# Designing an antibody Fv against a cupin domain protein

The target is the (S)-ureidoglycine aminohydrolase cupin domain-containing protein from a Gammaproteobacteria bacterium.

Target sequence: MHSKSRLTIVFLCAGLLSPTIADNQNLKTVLPAKISKDDSTGMIFHREDMTATTHSDGHQTEDVTTMLSSDGKFSSGMYRSGKTRLEISRPYGVNEFMYFLSGSITLTSSDGSVMTVHAGEAVTIPKEWTGIFDTDGYEKIWVIHSSDE

Starting Fv, numbered sequentially along each chain: VH: DVQLQESGPSLVKPSQTLSLTCSVTGDSIKINALSWIRKFPGNRLEYMGFVTLNGYTYYNPSLKSRISITRDTSKNQYYLDLNSVTTEDTATYYCANLSNGYWGQGTLVTVSA VL: DIVLTQSPATLSVTPGNSVSLSCRASQSISNKLHWYQQKSHESPRLLIKYANQLQSGIPSRFSGSGSGTDFTLSINSVETEDFGMYFCQQRFDLPRTFGGGTKLEIK

The two are predicted to dock like this:
Amino acid sequence: MHSKSRLTIVFLCAGLLSPTIADNQNLKTVLPAKISKDDSTGMIFHREDMTATTHSDGHQTEDVTTMLSSDGKFSSGMYRSGKTRLEISRPYGVNEFMYFLSGSITLTSSDGSVMTVHAGEAVTIPKEWTGIFDTDGYEKIWVIHSSDE
Amino acid sequence: DVQLQESGPSLVKPSQTLSLTCSVTGDSIKINALSWIRKFPGNRLEYMGFVTLNGYTYYNPSLKSRISITRDTSKNQYYLDLNSVTTEDTATYYCANLSNGYWGQGTLVTVSA
Amino acid sequence: DIVLTQSPATLSVTPGNSVSLSCRASQSISNKLHWYQQKSHESPRLLIKYANQLQSGIPSRFSGSGSGTDFTLSINSVETEDFGMYFCQQRFDLPRTFGGGTKLEIK
């Protein structure tokens, strides 16, 4: 989707390192952003700012960014996904914390190790990770740190 | 409930900037983002973009970077600026939250010499 | 952009009869289709969310159905206050898009 915000690209290694020298005018006050109990039940995906995507393999995702830091390097939100299998052959590109509210994922790292993360559990994926991300569907709370900016 | 009200000029000259305000009253907790939509003569509706309470924006690519949507959370106001207008920008402009079905009354803006 | 095609463009009906309005999407949008009514000189009024969820305060003679690409708004026993324009709107993708509308008018 050419019109999608860069925030909806959870699995992209942005790749372009751009030295950004922030000044005081780029550091505007960002208010605390709550993910409420109702949001966690999936009501957040009814928000005006929800972005949906149909991916090339046909699976659908919904993404709501609840907070983006003024420097663009720290963000959080909620995401849900249908069934998919993704091969991450280049580094993941961001550090991402994921807390699963429903469903599960299976991560097969490039060294062959396998981990399944279920609802009620969390995983953090480092920016250098490569492997296979496999799921029958899930819903997560996520936090992303990007050092490429 | 939430009430939305557009305000601003009804006539703008070509090449000028169209500037509108949306005032939000009532239970604003249900507004996480505010959208602008316009209705052209002939009933065609065009989604222009949104801004969130946290300042994140989306703009329809069709507006070719002429658009700016901002907000002032202390005043519960949202703003639309559309630069370099032409007669093709003549429309009724609405602020809205489509997710909850809240719309302003709409304001007709005519772009004419 | 996702194109929504509404048909018919105009629908003439005698009050008391039932009608169906069509909205077809250029790609699957799952159930993410809303229906609005707009009468002359009024703001759009949300009738149906997510293809089939009737909104509070909307008469039960209105109903919606469909999924994927084909959606229908049905009005059983049309009343005189129902005449006006009806739009479908998708919230699957950005930009949000609207159908061209169906004008419901008295026969």

All structures and binding outcomes here are computer predictions, not measurements.

## Step 1

Light-chain R91 lies against target H46 and hydrogen-bonds to the backbone of target F45, H46 and R47. With R to G at position 91, is the Fv predicted to bind less well than the starting design, our initial reference?

Result: Yes, far less well, and the model finds no reliable binding arrangement. Glycine has no side chain, so it probably cannot bridge to this stretch of target backbone.

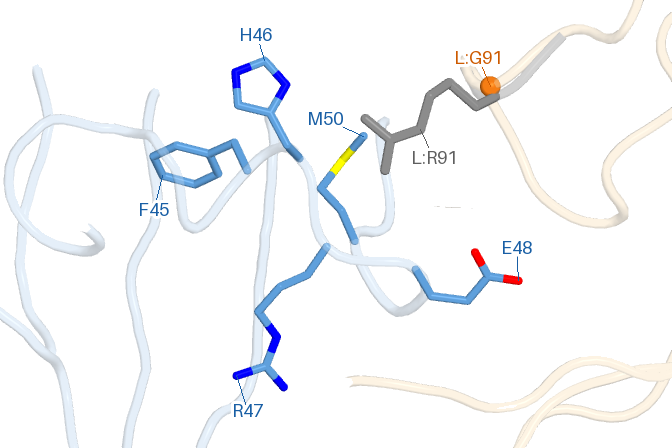
Light-chain R to G at position 91, overlaid on the reference pose, with the old side chain gray, the new residue orange and target F45, H46, R47, E48 and M50 blue. Only one of the repeated predictions is pictured each time, with dashes for its possible hydrogen bonds; the description keeps to bonds found in a majority of the models.

## Step 2

Light-chain S28 and P95 make no lasting target contact. Would S to L at position 28 with P to T at position 95 make predicted binding better or worse?

Result: Far worse than the reference, with no dependable placement. The contacts do not explain this, though proline may help shape light-chain CDR3.

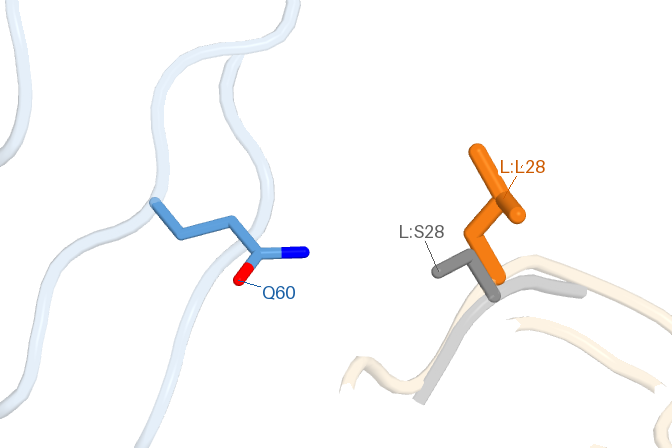
Light-chain S to L at position 28, overlaid on the reference pose near target Q60.

## Step 3

Heavy-chain S99 hydrogen-bonds to the target's E48 side chain and H46 and E48 backbone, while heavy-chain Y58 has no consistent contact. Do Y to H at position 58 and S to H at position 99 give a stronger or weaker predicted binder?

Result: Much weaker, and the complex is uncertain. Histidine may fit poorly where serine bonds to target E48, but either replacement could be responsible.

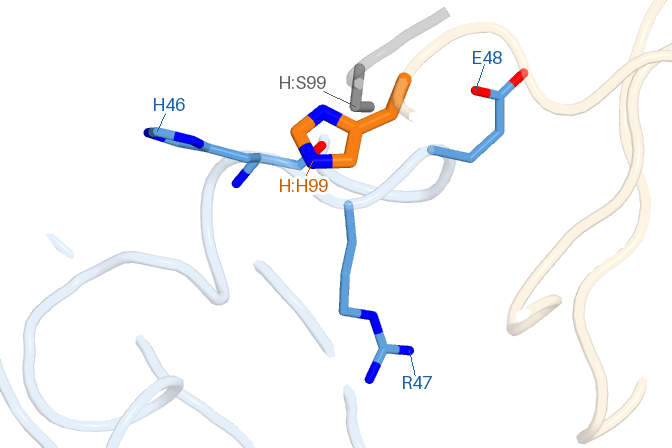
Heavy-chain S to H at position 99, with target H46, R47 and E48.

## Step 4

Heavy-chain L98 rests on target E48, and light-chain F92 on target A52 and Q60; their backbones bond to E48 and A52 respectively. Does heavy-chain L to Q at position 98 with light-chain F to L at position 92 improve predicted affinity?

Result: No, it drops sharply, and no convincing arrangement emerges. Glutamine is more polar than leucine, and leucine lacks phenylalanine's flat ring, so packing may suffer at either site.

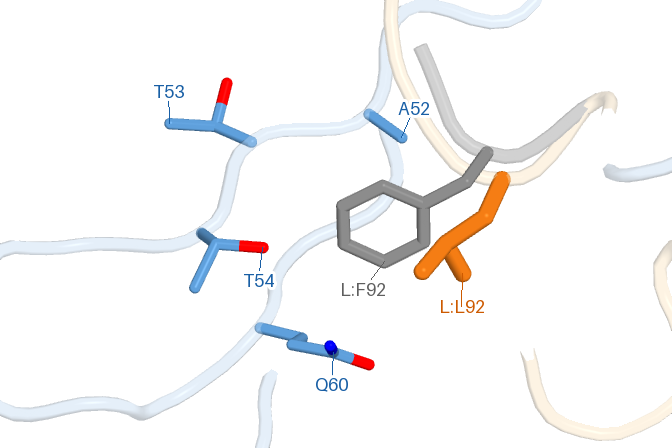
Light-chain F to L at position 92, with target A52, T53, T54 and Q60.

## Step 5

Heavy-chain N97, in CDR3, touches target E48. Would N to S at position 97 be a setback?

Result: Yes, predicted binding worsens, and the Fv's placement becomes doubtful. The shorter serine may fall short of target E48 or support the loop less well.

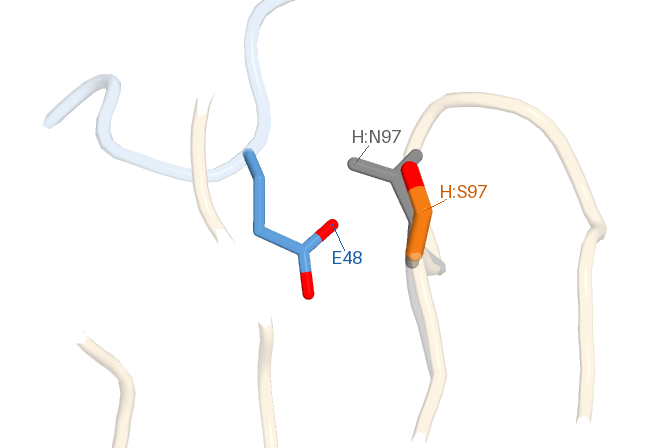
Heavy-chain N to S at position 97, overlaid on the reference pose beside target E48.

## Step 6

Light-chain R91 reaches from CDR3 to the backbone of target F45 through R47. Suppose R to H at position 91 is introduced. What happens to binding?

Result: It is predicted to improve, and this variant becomes the reference. Light-chain H91 bonds to the backbone of target R47 and E48 and lies against E48. Light-chain K32 gains contact with target A52, and light-chain F92 with target T53. Unlike glycine, histidine keeps side-chain hydrogen bonding, and its compact ring may seat the light chain better than arginine does.

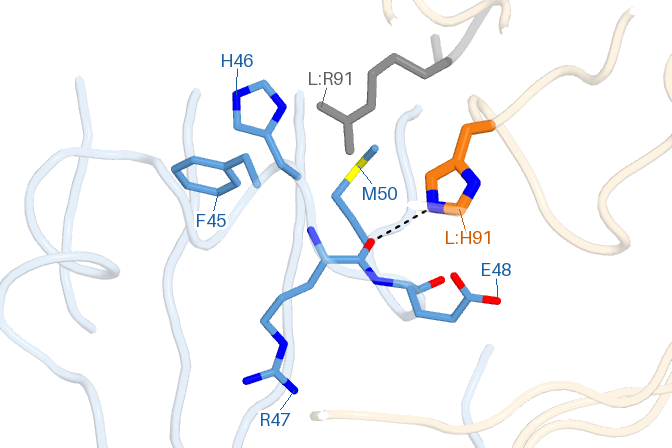
Light-chain R to H at position 91, with target F45, H46, R47, E48 and M50.

## Step 7

Heavy-chain L98 touches target E48, whereas heavy-chain Y59 has no regular partner. With Y to Q at position 59 and L to Y at position 98, is the Fv expected to bind less well?

Result: Yes, less well. Heavy-chain Q59 stays disengaged, and heavy-chain Y98 keeps the packing and backbone bond to target E48. However, heavy-chain S99 and light-chain H91 lose their bonds to that glutamate's backbone, perhaps because the bulky tyrosine displaces them.

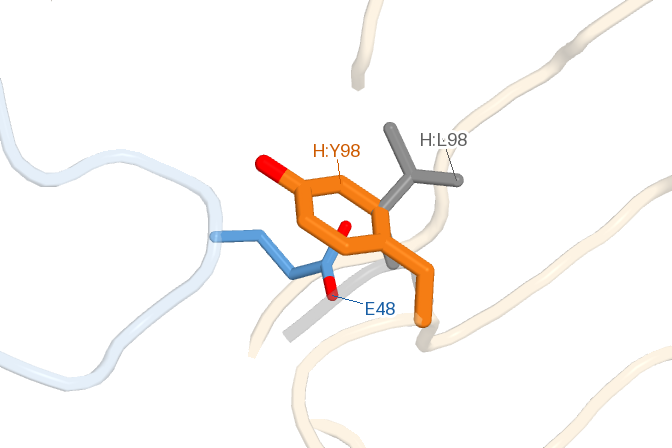
Heavy-chain L to Y at position 98, with target E48.

## Step 8

Heavy-chain S99 bonds to target H46 and E48, and heavy-chain Y59 lacks a stable contact. Would Y to L at position 59 with S to W at position 99 make modelled binding better or worse?

Result: Far worse than the reference. Heavy-chain L59 meets target T20, while heavy-chain Y56 loses a contact with target P19. Heavy-chain W99 packs against and bonds to target H46, but holds target E48 only through its own backbone. Losing the serine hydroxyl may outweigh the added packing.

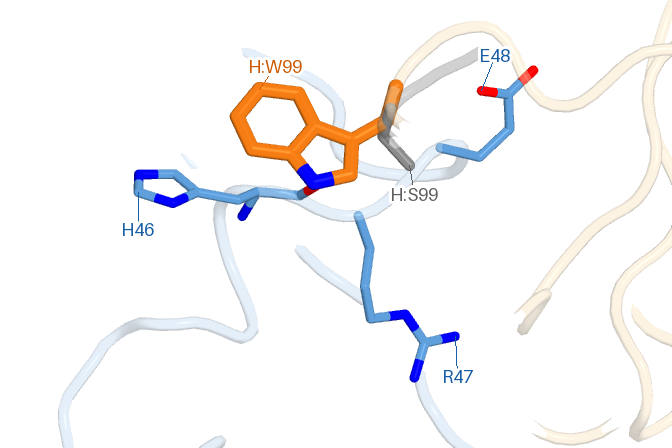
Heavy-chain S to W at position 99, with target H46, R47 and E48.

## Step 9

Heavy-chain N32 touches target R47, and light-chain F92 covers target A52 and T53, pairing backbones with A52. Do heavy-chain N to S at position 32 and light-chain F to K at position 92 give a stronger or weaker predicted binder?

Result: Much weaker. These contacts all persist, and the lysine even adds a bond to the target A52 backbone, so the contacts leave the decline unexplained. Partly burying a charge where a ring sat is one possible cost.

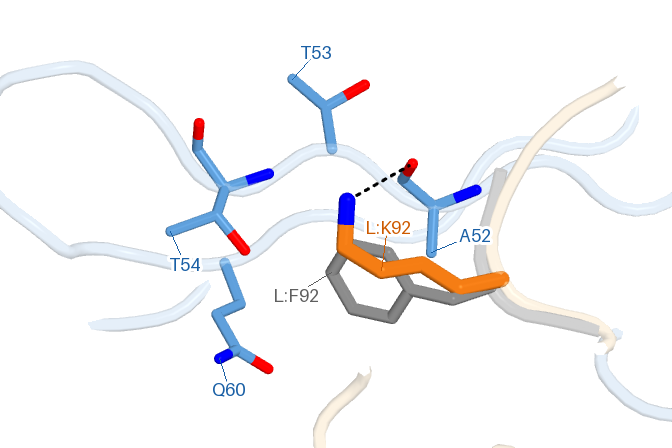
Light-chain F to K at position 92, with target A52, T53, T54 and Q60.

## Step 10

Heavy-chain F50, in CDR2, rests on target D49, and heavy-chain I29 makes no persistent contact. Does I to S at position 29 with F to L at position 50 improve predicted affinity?

Result: Yes, it improves, and both replacements join the reference. Heavy-chain L50 touches target E48 as well as D49, while heavy-chain S29 stays uninvolved. Light-chain L94 picks up target T51, although heavy-chain Y56 leaves target P19 and light-chain H91 loses its bond to the target E48 backbone. Leucine may fit this target loop better, but its contribution is not isolated.

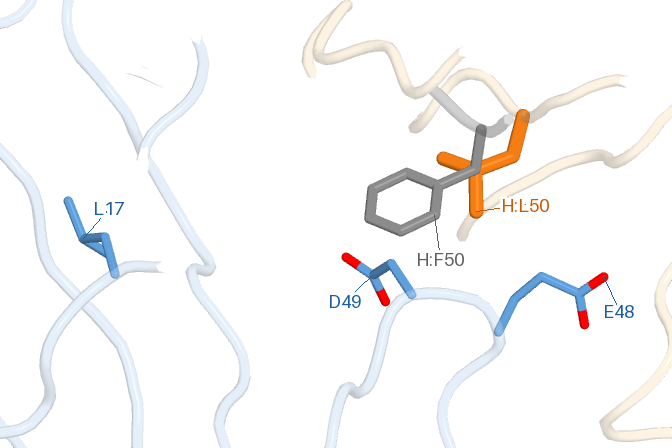
Heavy-chain F to L at position 50, with target L17, E48 and D49.

## Step 11

Light-chain R96 bonds to the backbone of target E48 and M50, while heavy-chain Y59 has no steady partner. Would heavy-chain Y to H at position 59 with light-chain R to L at position 96 set the binder back?

Result: Yes, predicted binding worsens greatly, leaving no trustworthy complex. Leucine's side chain cannot donate arginine's hydrogen bonds, a likely cause, though the histidine may contribute.

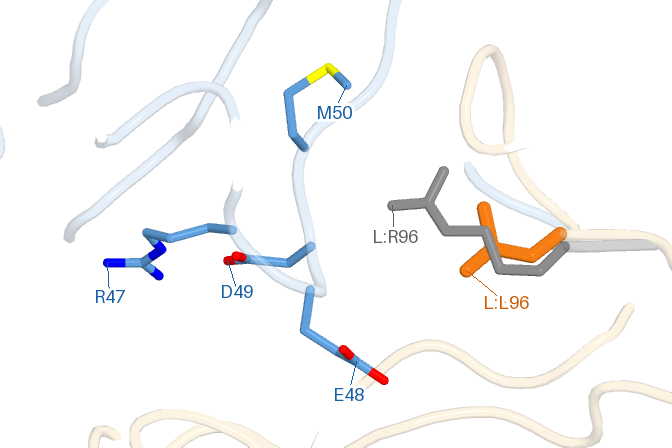
Light-chain R to L at position 96, overlaid on the reference pose with target R47, E48, D49 and M50.

## Step 12

In heavy-chain CDR1, A33 touches target E48 and S35 hydrogen-bonds to it. Suppose A to N at position 33 and S to Y at position 35 are introduced. What happens to binding?

Result: It is predicted to weaken greatly, and the model cannot settle on a placement. Both side chains grow, which probably crowds the space that target E48 occupies.

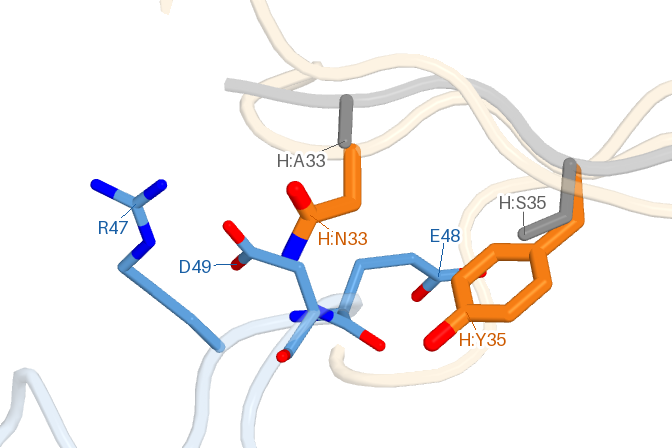
Heavy-chain A to N at position 33 and S to Y at position 35, overlaid on the reference pose with target R47, E48 and D49.

## Step 13

Heavy-chain S99 now touches target R47 and bonds to target E48, and light-chain Y50 lies against target H46. With heavy-chain S to G at position 99 and light-chain Y to R at position 50, is the Fv predicted to bind less well?

Result: Yes, less well, and it shifts on the target. Heavy-chain G99 keeps only its backbone bond to target E48. Light-chain R50 touches target H46, bonds to the target F45 backbone and forms a salt bridge with target E62, but sits near target R80. Light-chain K49 also engages target H46, and heavy-chain S35 gains packing against target E48. Repulsion between the arginines, or the missing serine hydroxyl, may outweigh these gains.

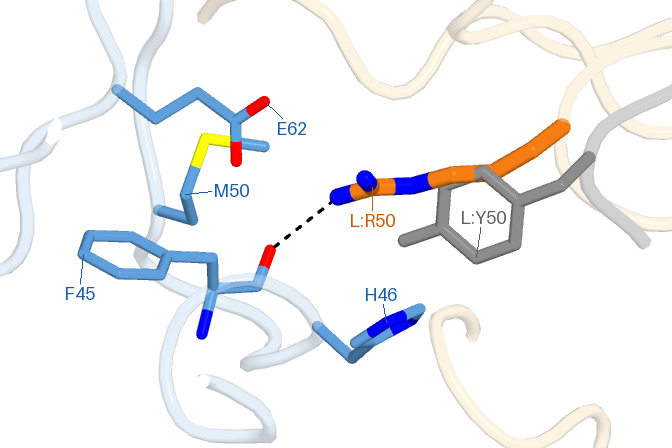
Light-chain Y to R at position 50, with target F45, H46, M50 and E62.

## Step 14

Heavy-chain Y56 touches target L68, and heavy-chain L98 rests on target E48, bonding through its own backbone. Would Y to N at position 56 with L to M at position 98 make predicted binding better or worse?

Result: Better than the reference, and both are kept. Heavy-chain N56 contacts target N24 as well as L68. Heavy-chain M98 retains the backbone bond to target E48 but no longer packs against it. The smaller asparagine may let CDR2 approach more closely, and flexible, nonpolar methionine may suit CDR3 better than glutamine or tyrosine. Neither can be credited alone.

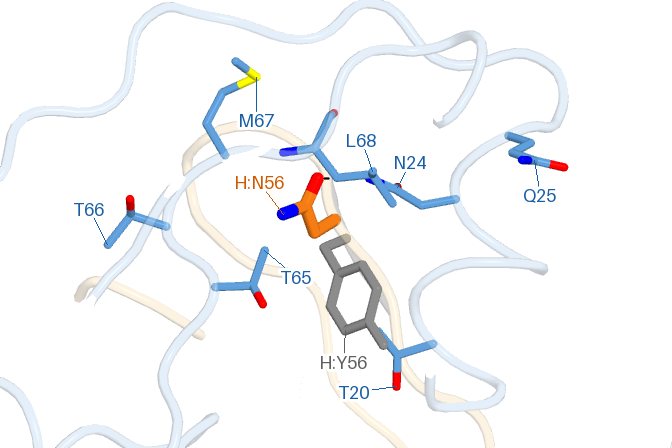
Heavy-chain Y to N at position 56, with target residues including N24, T66 and L68.

## The final design

The best design carries light-chain H91 and heavy-chain S29, L50, N56 and M98. It is predicted to bind far better than the start, with a confidently modelled interface.

Final sequence: VH: DVQLQESGPSLVKPSQTLSLTCSVTGDSSKINALSWIRKFPGNRLEYMGLVTLNGNTYYNPSLKSRISITRDTSKNQYYLDLNSVTTEDTATYYCANMSNGYWGQGTLVTVSA VL: DIVLTQSPATLSVTPGNSVSLSCRASQSISNKLHWYQQKSHESPRLLIKYANQLQSGIPSRFSGSGSGTDFTLSINSVETEDFGMYFCQQHFDLPRTFGGGTKLEIK

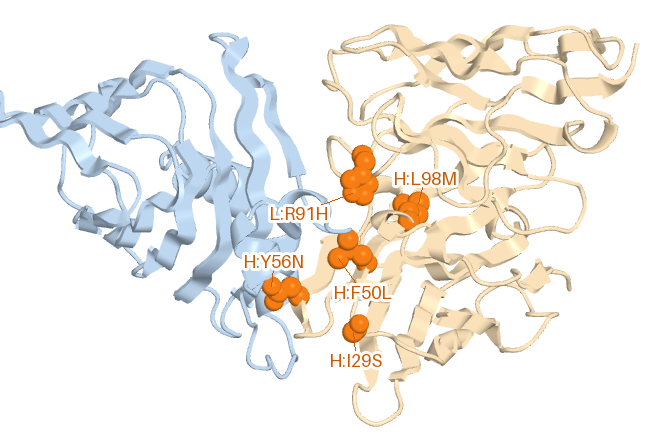
The whole final complex, with the target pale blue, the binder pale orange and side chains that differ from the start as orange spheres.

## What this target wants

The predictions favor a close, hydrogen-bonded fit around the target loop from R47 to M50, especially E48. Small heavy-chain residues surround that glutamate: A33 for packing, and S35 and S99 for their hydroxyls. Light-chain H91 and R96 offer side-chain hydrogen bonds to the loop's backbone, and histidine at 91 is the only gain traced to a single replacement. The favored heavy chain also has nonpolar L50 and M98 and keeps N97.

Around this core, the predictions favor keeping aromatic light-chain Y50 against target H46, aromatic light-chain F92 on the target strand at A52 and T53, and positive light-chain K32 paired with target E62. In the final model, polar heavy-chain N54 bonds to the backbone of target L31 and T66, beside the compact heavy-chain N56.

The predictions disfavor glycine at light-chain 91 and serine at heavy-chain 97. Paired replacements suggest, less certainly, avoiding bulk at heavy-chain 33, 35 and 99, glycine at heavy-chain 99, positive charge at light-chain 50 or 92, and loss of light-chain P95 or R96.